The starting design is a 65-residue helical minibinder set against a phosphoesterase from Bacillota.

Target sequence: MRILVISDTHKRIKHVMDLMEGDHRFDRIFHLGDLVRDAHDIESLFDIPIDYVAGNCDWGEINVPTEKVVFIQGKKILLTHGHHYYVKHGTNMLKALAKKENYDIILYGHTHMAHEEYEGKCLILNPGSISSPRDGVASFGVLNIDEDGKIHTNIARIS

Starting binder sequence: SPEPENMTAEQLRARLAELDAEYERYYRENPEYFQNPNVDMGPTGERIEQFMFVYIDYLMALRRQ

Folding the sequences together gives this model.
């Protein structure tokens, strides 16, 4: 299964549209918040399953959870915007979460900066912002989970 | 104080606000811990980690509301 992981689109989905119309083939999209409205727009434009969570700027989205657990090929995946876990201060709280809970993957956003690390078996990944990067480089994540449950990840840059 | 699973959403939010203040104190007083994930802070690092486990317990209880 090939998954597009995006976050912090902030009312700009042009790069997402370019990816979906180009040579990239995705089975599913994870949108990590800021904004849920953008996930709705993507969902209306493409016939693809999308999972999304509310970010700190999504305060009007009262029916959208701030985090979600998804199971893919036996892997337990947490989707969170990350703002409740102090991710702007680093990943220490997410690493504590990984030690406390049995996640295979934690996906977070909020910082607008791409990041990838492991805490034990748990992958902690931020795709960065595809439209509003803090480090000047737009990015997105690609998550591949094979039928055997093997995890392969890549953070791709757009320039 | 009661266990987080027995608290109301209002009680959990109030407790989390107190824990937020404590987190900010740890962050301000321990820059080495937060700036370098591989630094060994000994008992201080263990205390901060145990605090984070408690924080997560309260977050998870609020989410289950």
């Amino acid at each position: 299964m090939r998954i597009l992981v995006i976050s912090d689109t902030h009312k700009r989905i042009k790069h997402v549209m370019d990816l979906m119309e180009g040579d990239h083939r995705f089975d599913r999209i994870f949108h990590l918040g800021d904004l849920v409205r953008d996930a709705h727009d993507i969902e209306s434009l493409f016939d693809i399953p999308i999972d999304y969570v509310a970010g700190n700027c999504d305060w009007g989205e009262i029916n959208v959870p701030t985090e979600k657990v998804v199971f893919i090929q036996g892997k337990k995946i947490l989707l969170t915007h990350g703002h409740h876990y102090y991710v702007k201060h680093g990943t220490n709280m997410l690493k504590a979460l990984a030690k406390k809970e049995n996640y295979d993957i934690i996906l977070y956003g909020h910082t607008h900066m791409a990041h990838e690390e492991y805490e034990g078996k748990c992958l902690i990944l931020n795709p960065g912002s595809i439209s509003s990067p803090r480090d000047g480089v737009a990015s997105f994540g690609v998550l591949n989970i094979d039928e055997d449950g093997k995890i392969h990840t890549n953070i791709a840059r757009i320039s | 104080s009661p266990e987080p699973e027995n608290m109301t959403a209002e009680q959990l939010r109030a407790r989390l606000a107190e824990l937020d203040a404590e987190y900010e104190r740890y962050y301000r007083e321990n820059p080495e811990y937060f700036q370098n994930p591989n630094v060994d802070m000994g008992p201080t690092g263990e205390r901060i980690e145990q605090f984070m486990f408690v924080y997560i317990d309260y977050l998870m209880a609020l989410r289950r509301q």

All structures and changes in binding described here are predicted, not measured. Residues numbered up to 65 below are the binder's, and higher numbers are the target's.

The binder's third helix lies along a target helix. Met52, Phe53, Tyr55 and Ile56 cover a largely nonpolar patch around the target's Met93 and Ala96, and Leu59 rests on His84 and Tyr85. Salt bridges join Glu49 to Lys99, Asp57 to Lys100 and Arg63 to Glu67. From the first helix, Asp20 hydrogen-bonds to Tyr86, Tyr23 hydrogen-bonds to His89, and Tyr27 leans on that same histidine. Tyr33 and Phe34 of the second helix meet Asn92.

Each design is built on, and compared with, the best so far, called the reference.

## Design 1: positions 23 and 55

The complex with methionine in place of Tyr23 and asparagine in place of Tyr55 is likely far looser than the starting one. Both tyrosines lie against the target's Tyr86 and Met93, and Tyr23 also bonds to His89. The variant has no reliable pose, plausibly because that shared surface loses both rings at once.

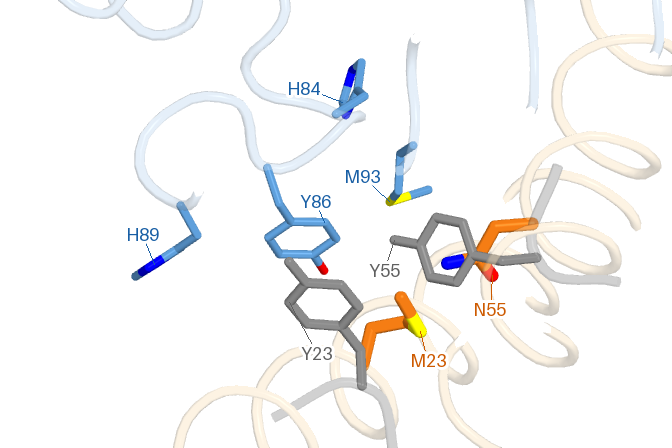
Met23 and Asn55 near the target's Tyr86, His89 and Met93, with old side chains gray, new ones orange and target residues blue. In every panel, a dashed line is a polar contact in that particular model; the text follows the consensus of the predictions, so the two can differ.

## Design 2: positions 52 and 56

Engineered into the reference, serine in place of Met52 and tyrosine in place of Ile56 are predicted to loosen binding greatly. The original pair covers Met93 and Ala96, and no convincing placement emerges without it. Serine is probably too small and polar for this patch, while tyrosine may crowd it.

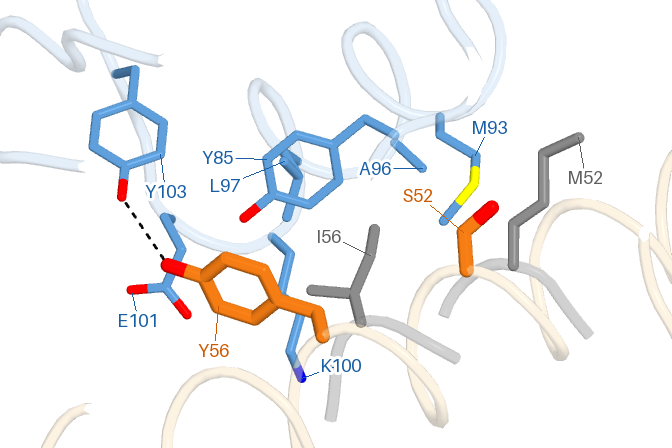
Ser52 and Tyr56 with the target's Met93, Ala96, Leu97 and Lys100.

## Design 3: positions 52 and 55

If phenylalanine were put in place of both Met52 and Tyr55, binding would probably improve. Phe52 keeps Asn92, Met93 and Ala96 as partners, and Phe55 keeps Tyr86 and Met93. A rigid ring at 52 may fill the patch better, though neither mutation is tested alone. Hydrogen bonds appear from Tyr33's backbone to Asn92 and from Arg63 to Tyr85, while Tyr23 and Ile56 slip off Met93 and Phe34 off Asn92. This design becomes the reference.

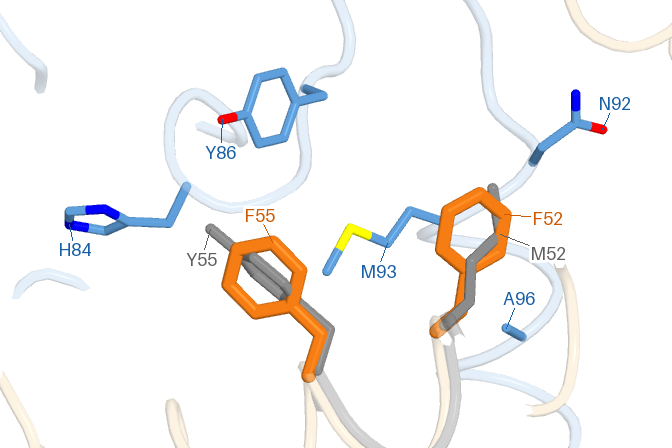
Phe52 and Phe55 beside the target's Tyr86, Asn92, Met93 and Ala96.

## Design 4: positions 20 and 27

With threonine in place of Asp20 and phenylalanine in place of Tyr27, the binder appears in the model to bind much less tightly. Phe27 still touches His89, but Thr20 does not keep the hydrogen bond to Tyr86, and Met60 leaves Glu101. The lost bond is a plausible cause, although the missing hydroxyl at 27 could also matter.

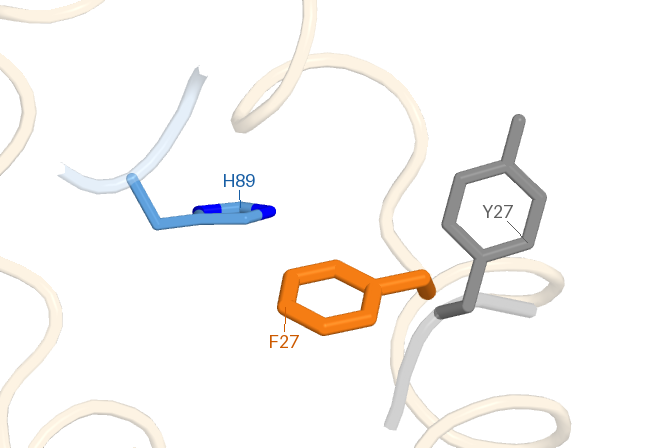
Phe27 by the target's His89, with the old binder laid onto the new pose.

## Design 5: positions 33 and 53

Next come valine in place of Tyr33 and tyrosine in place of Phe53. This binder is predicted to bind far more weakly than the reference and finds no dependable pose. Valine offers less surface to Asn92 than Tyr33 does, and the added hydroxyl at 53 may fit poorly where phenylalanine meets Ala96 and Lys100.

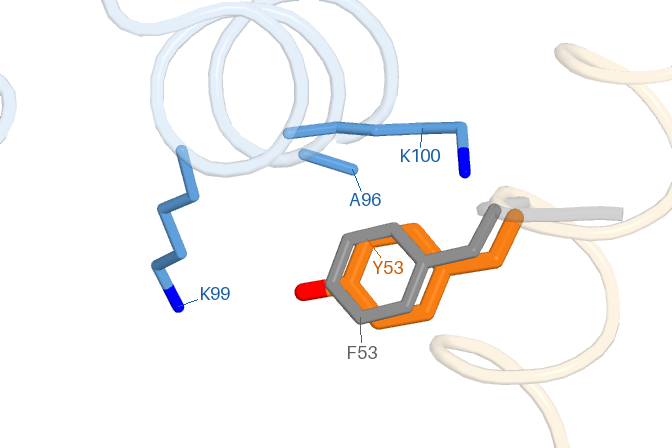
Tyr53 with the target's Ala96, Lys99 and Lys100.

## Design 6: positions 27 and 33

The variant with asparagine in place of Tyr27 and arginine in place of Tyr33 probably binds much worse. The rings that lie on His89 and Asn92 give way to polar side chains, and the binder's position becomes uncertain. Lost packing on this flank may be the cost.

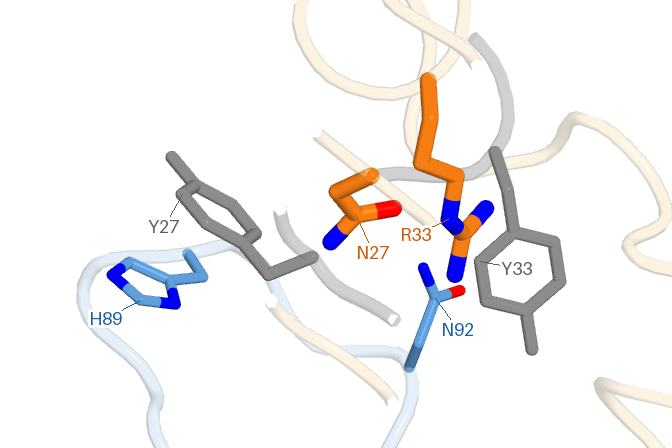
Asn27 and Arg33 near the target's His89 and Asn92, with the variant laid onto the earlier pose.

## Design 7: positions 23, 55 and 63

With valine in place of Tyr23, tryptophan in place of Phe55 and asparagine in place of Arg63, the complex is likely far looser. Val23 touches Tyr86 but loses His89. Asn63 trades the salt bridge to Glu67 for a hydrogen bond and gives up Thr66, His84 and Tyr85. Trp55 keeps its packing and bonds to the backbone of His84, Glu24 bonds to His89, and both Glu24 and Tyr27 reach Tyr86, but these gains apparently do not compensate.

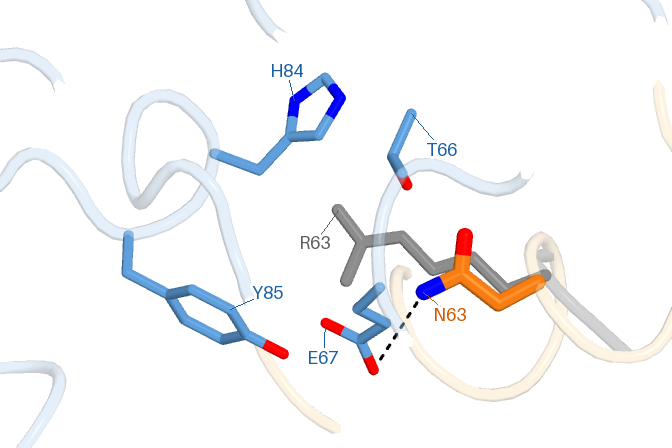
Asn63 among the target's Thr66, Glu67, His84 and Tyr85.

## Design 8: positions 39 and 63

Introduced into the reference, alanine in place of Val39 and glutamine in place of Arg63 are predicted to tighten binding. Position 39, in a loop, has no lasting target contact either way. Gln63 retains only the hydrogen bond to Thr66, giving up the Glu67 salt bridge, so the contacts do not explain the gain. Both mutations carry forward.

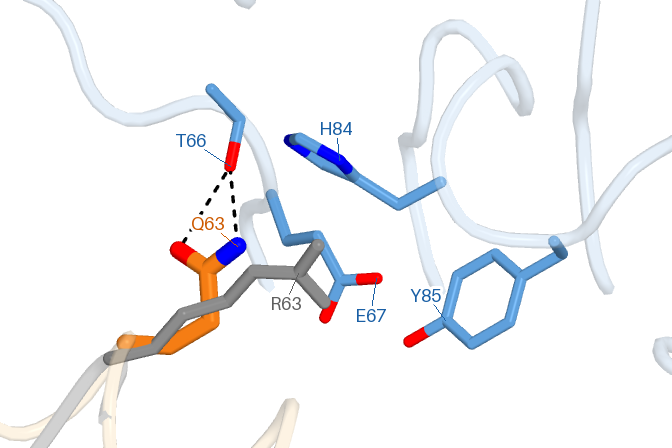
Gln63 with the target's Thr66, Glu67, His84 and Tyr85.

## Design 9: positions 27 and 49

If isoleucine stood in place of Tyr27 and glutamine in place of Glu49, binding would probably be severely compromised. No trustworthy pose results. Isoleucine lacks a flat face for His89, and neutral glutamine cannot form the salt bridge to Lys99, so either could contribute.

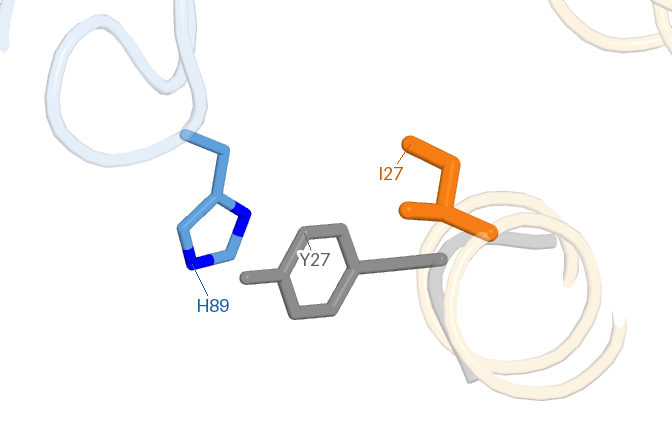
Ile27 near the target's His89, with the variant laid onto the earlier pose.

## Design 10: positions 55, 59 and 60

With tyrosine in place of Phe55, serine in place of Leu59 and arginine in place of Met60, the modelled binder appears to bind more tightly. Met60 only rests against Glu101, whereas Arg60 forms salt bridges with Glu67 and Glu101 and hydrogen bonds with Tyr85 and Tyr103. A long, positively charged donor suits this cluster of acids and hydroxyls and is the likeliest source of the gain, though it is not isolated.

The restored Tyr55 keeps Tyr86 and Met93, while Ser59 merely grazes His84 and Tyr85. Tyr23 and Ile56 regain Met93, and Ile56 also reaches Tyr85. This is the new reference.

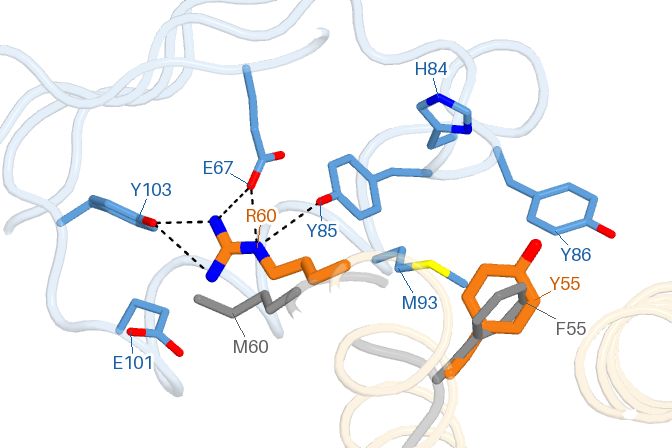
Arg60 and Tyr55 with the target's Glu67, Tyr85, Tyr86, Met93, Glu101 and Tyr103.

## Design 11: positions 6, 20 and 23

This design has glycine in place of Asn6, glutamate in place of Asp20 and phenylalanine in place of Tyr23. It is expected to bind far more weakly than the reference. Position 6 stays clear of the target. Glu20 and Phe23 both pack against it but lose the hydrogen bonds to Tyr86 and His89, suggesting that packing alone is insufficient here. Tyr33 and Phe34 gain contact with Asn92, but Ile56 leaves Ala96 and Lys100, and Gln63 loses a bond to Tyr85 that it makes in the reference.

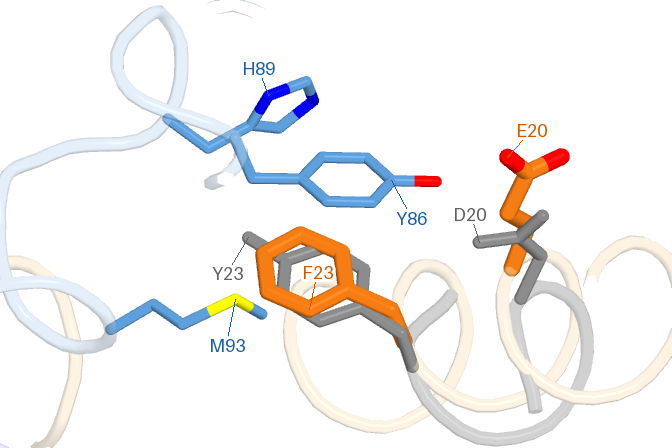
Glu20 and Phe23 beside the target's Tyr86, His89 and Met93.

## Design 12: positions 52 and 63

The variant carrying serine in place of Phe52 and lysine in place of Gln63 probably binds much worse, and its pose is unresolved. Serine at 52 would again leave Met93 and Ala96 poorly covered. Lysine may also fail to reproduce glutamine's bonds to Thr66 and Tyr85.

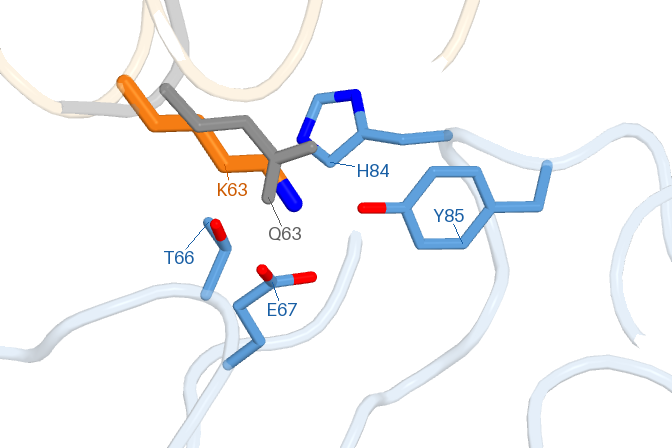
Lys63 near the target's Thr66, Glu67, His84 and Tyr85, with the variant laid onto the earlier pose.

## Design 13: positions 27 and 56

The complex bearing glutamine in place of Tyr27 and methionine in place of Ile56 is likely much looser. Ile56 nestles among Tyr85, Met93, Ala96, Leu97 and Lys100, where a flexible, unbranched chain may sit less securely. With the ring against His89 also gone, the model settles on no clear arrangement.

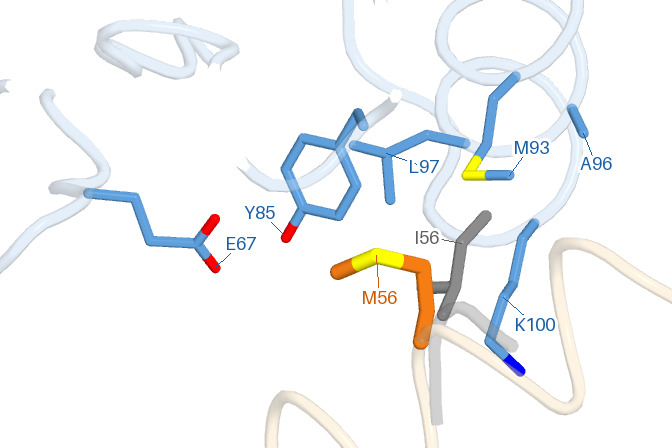
Met56 near the target's Tyr85, Met93, Ala96, Leu97 and Lys100, with the variant laid onto the earlier pose.

## Design 14: positions 23 and 49

Built into the reference, alanine in place of Tyr23 and aspartate in place of Glu49 are predicted to loosen binding sharply. No credible pose remains. Alanine removes both the ring over Tyr86 and Met93 and the hydroxyl that can bond to His89. Aspartate keeps the charge but may fall short of Lys99.

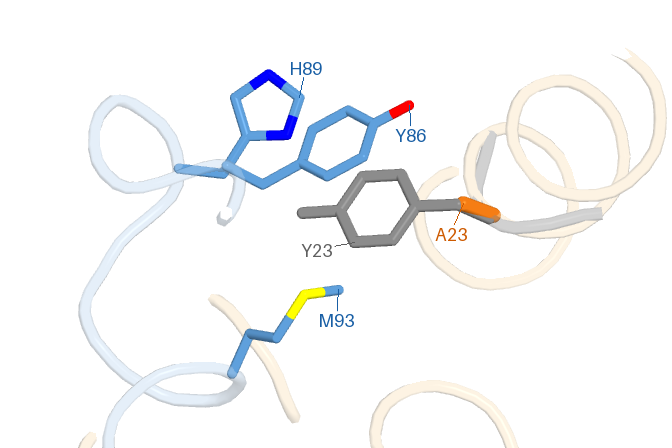
Ala23 near the target's Tyr86, His89 and Met93, with the variant laid onto the earlier pose.

## Design 15: positions 23, 27 and 60

If isoleucine were in place of Tyr23, histidine in place of Tyr27 and threonine in place of Arg60, binding would probably suffer greatly. The binder cannot be placed with confidence. Both tyrosines on His89 are replaced, and threonine has neither the charge nor the reach to link Glu67 and Glu101, so the loss may arise at both ends of the interface.

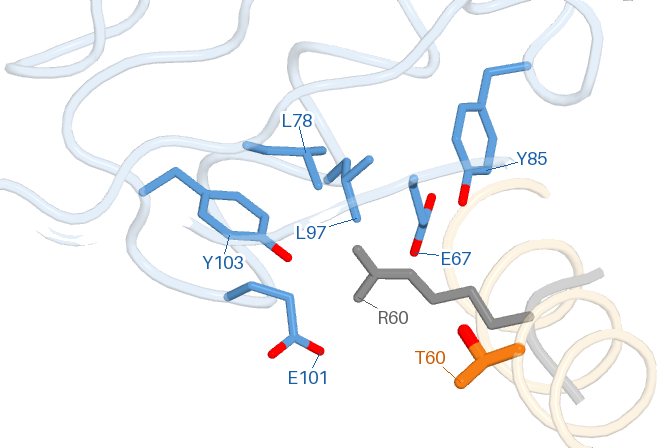
Thr60 near the target's Glu67, Tyr85, Glu101 and Tyr103, with the variant laid onto the earlier pose.

## Design 16: positions 56 and 57

With methionine in place of Ile56 and tyrosine in place of Asp57, the binder appears in the prediction to bind far less tightly, and it takes a different pose. Met56 lies on His84 and Tyr85, away from the Met93 patch. Tyr57 has no steady partner, whereas aspartate pairs with Lys100. The original residues may together hold this helix in register.

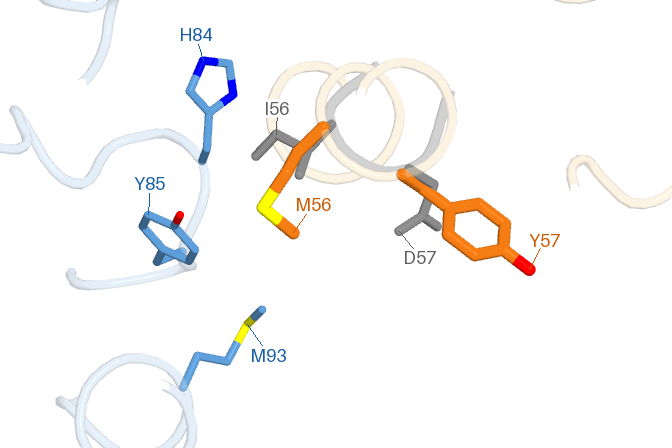
Met56 and Tyr57 with the target's His84, Tyr85 and Met93, the old binder laid onto the new pose.

## Design 17: positions 49 and 59

Here the mutations are serine in place of Glu49 and aspartate in place of Ser59. This binder is computed to bind more weakly than the reference. Asp59 packs against His84 and hydrogen-bonds to it, but Ser49 loses the salt bridge to Lys99, and Gln63 lets go of Tyr85. The new bond seemingly does not repay those losses.

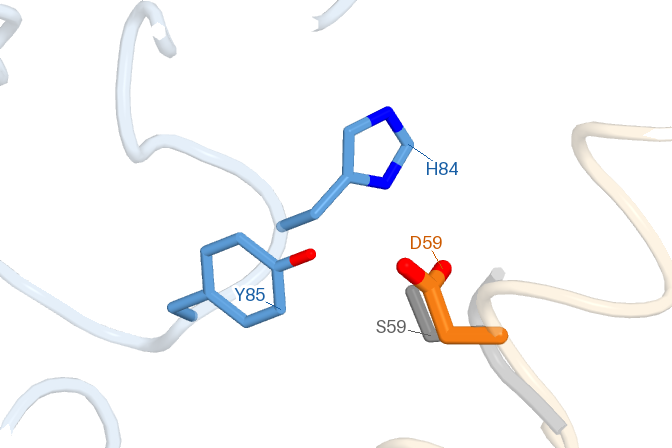
Asp59 beside the target's His84 and Tyr85.

## Design 18: positions 23, 33 and 55

The variant with histidine in place of Tyr23, phenylalanine in place of Tyr33 and leucine in place of Tyr55 probably binds far worse. His23 stays on Tyr86 and His89 but loses Met93 and the hydrogen bond. Leu55 keeps its partners, Phe33 keeps Asn92 and adds a backbone bond to it, and Asp20 now packs on Tyr86. However, Phe52 and Ile56 lift off Ala96, and Ile56 off Lys100, suggesting that smaller side chains at 23 and 55 seat the third helix less well.

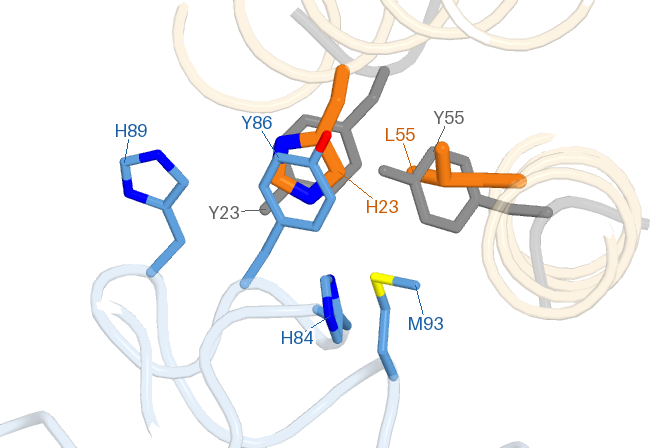
His23 and Leu55 with the target's His84, Tyr86, His89 and Met93.

## The resulting binder

Design 10 is the best overall, with a confidently modelled interface and much stronger predicted binding than the start. It differs from the start at Ala39, Phe52, Ser59, Arg60 and Gln63, and its Pro37 backbone hydrogen-bonds to the target's Lys95.

Final binder sequence: SPEPENMTAEQLRARLAELDAEYERYYRENPEYFQNPNADMGPTGERIEQFFFVYIDYSRALQRQ

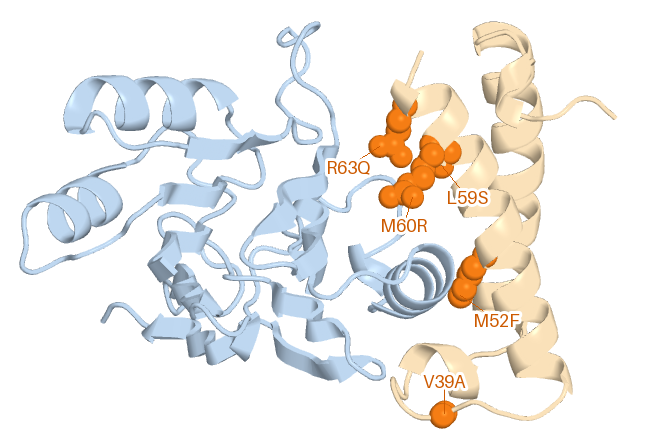
The final complex, with the target pale blue, the binder pale orange and side chains that differ from the start as orange spheres.

## What the target wants

Since every design combines mutations, preferences at single positions are inferences. The predictions favor a nonpolar center over the target's Met93 and Ala96, made of the binder's Phe52, Phe53 and branched Ile56, with tyrosine or phenylalanine at 55 against Tyr86. On one flank they favor Asp20 and Tyr23, which hydrogen-bond to Tyr86 and His89, supported by Tyr27 on His89 and Tyr33 on Asn92.

Around that center, they favor complementary charges: Glu49 for Lys99, Asp57 for Lys100, and Arg60 for the cluster of Glu67, Glu101, Tyr85 and Tyr103. Neutral glutamine serves at 63, and a small serine is tolerated at 59.

The predictions weigh against replacing Tyr23 or Tyr27, even with phenylalanine, against serine at 52 and methionine or tyrosine at 56, and against shortening or neutralizing the charged side chains at 49, 57 and 60.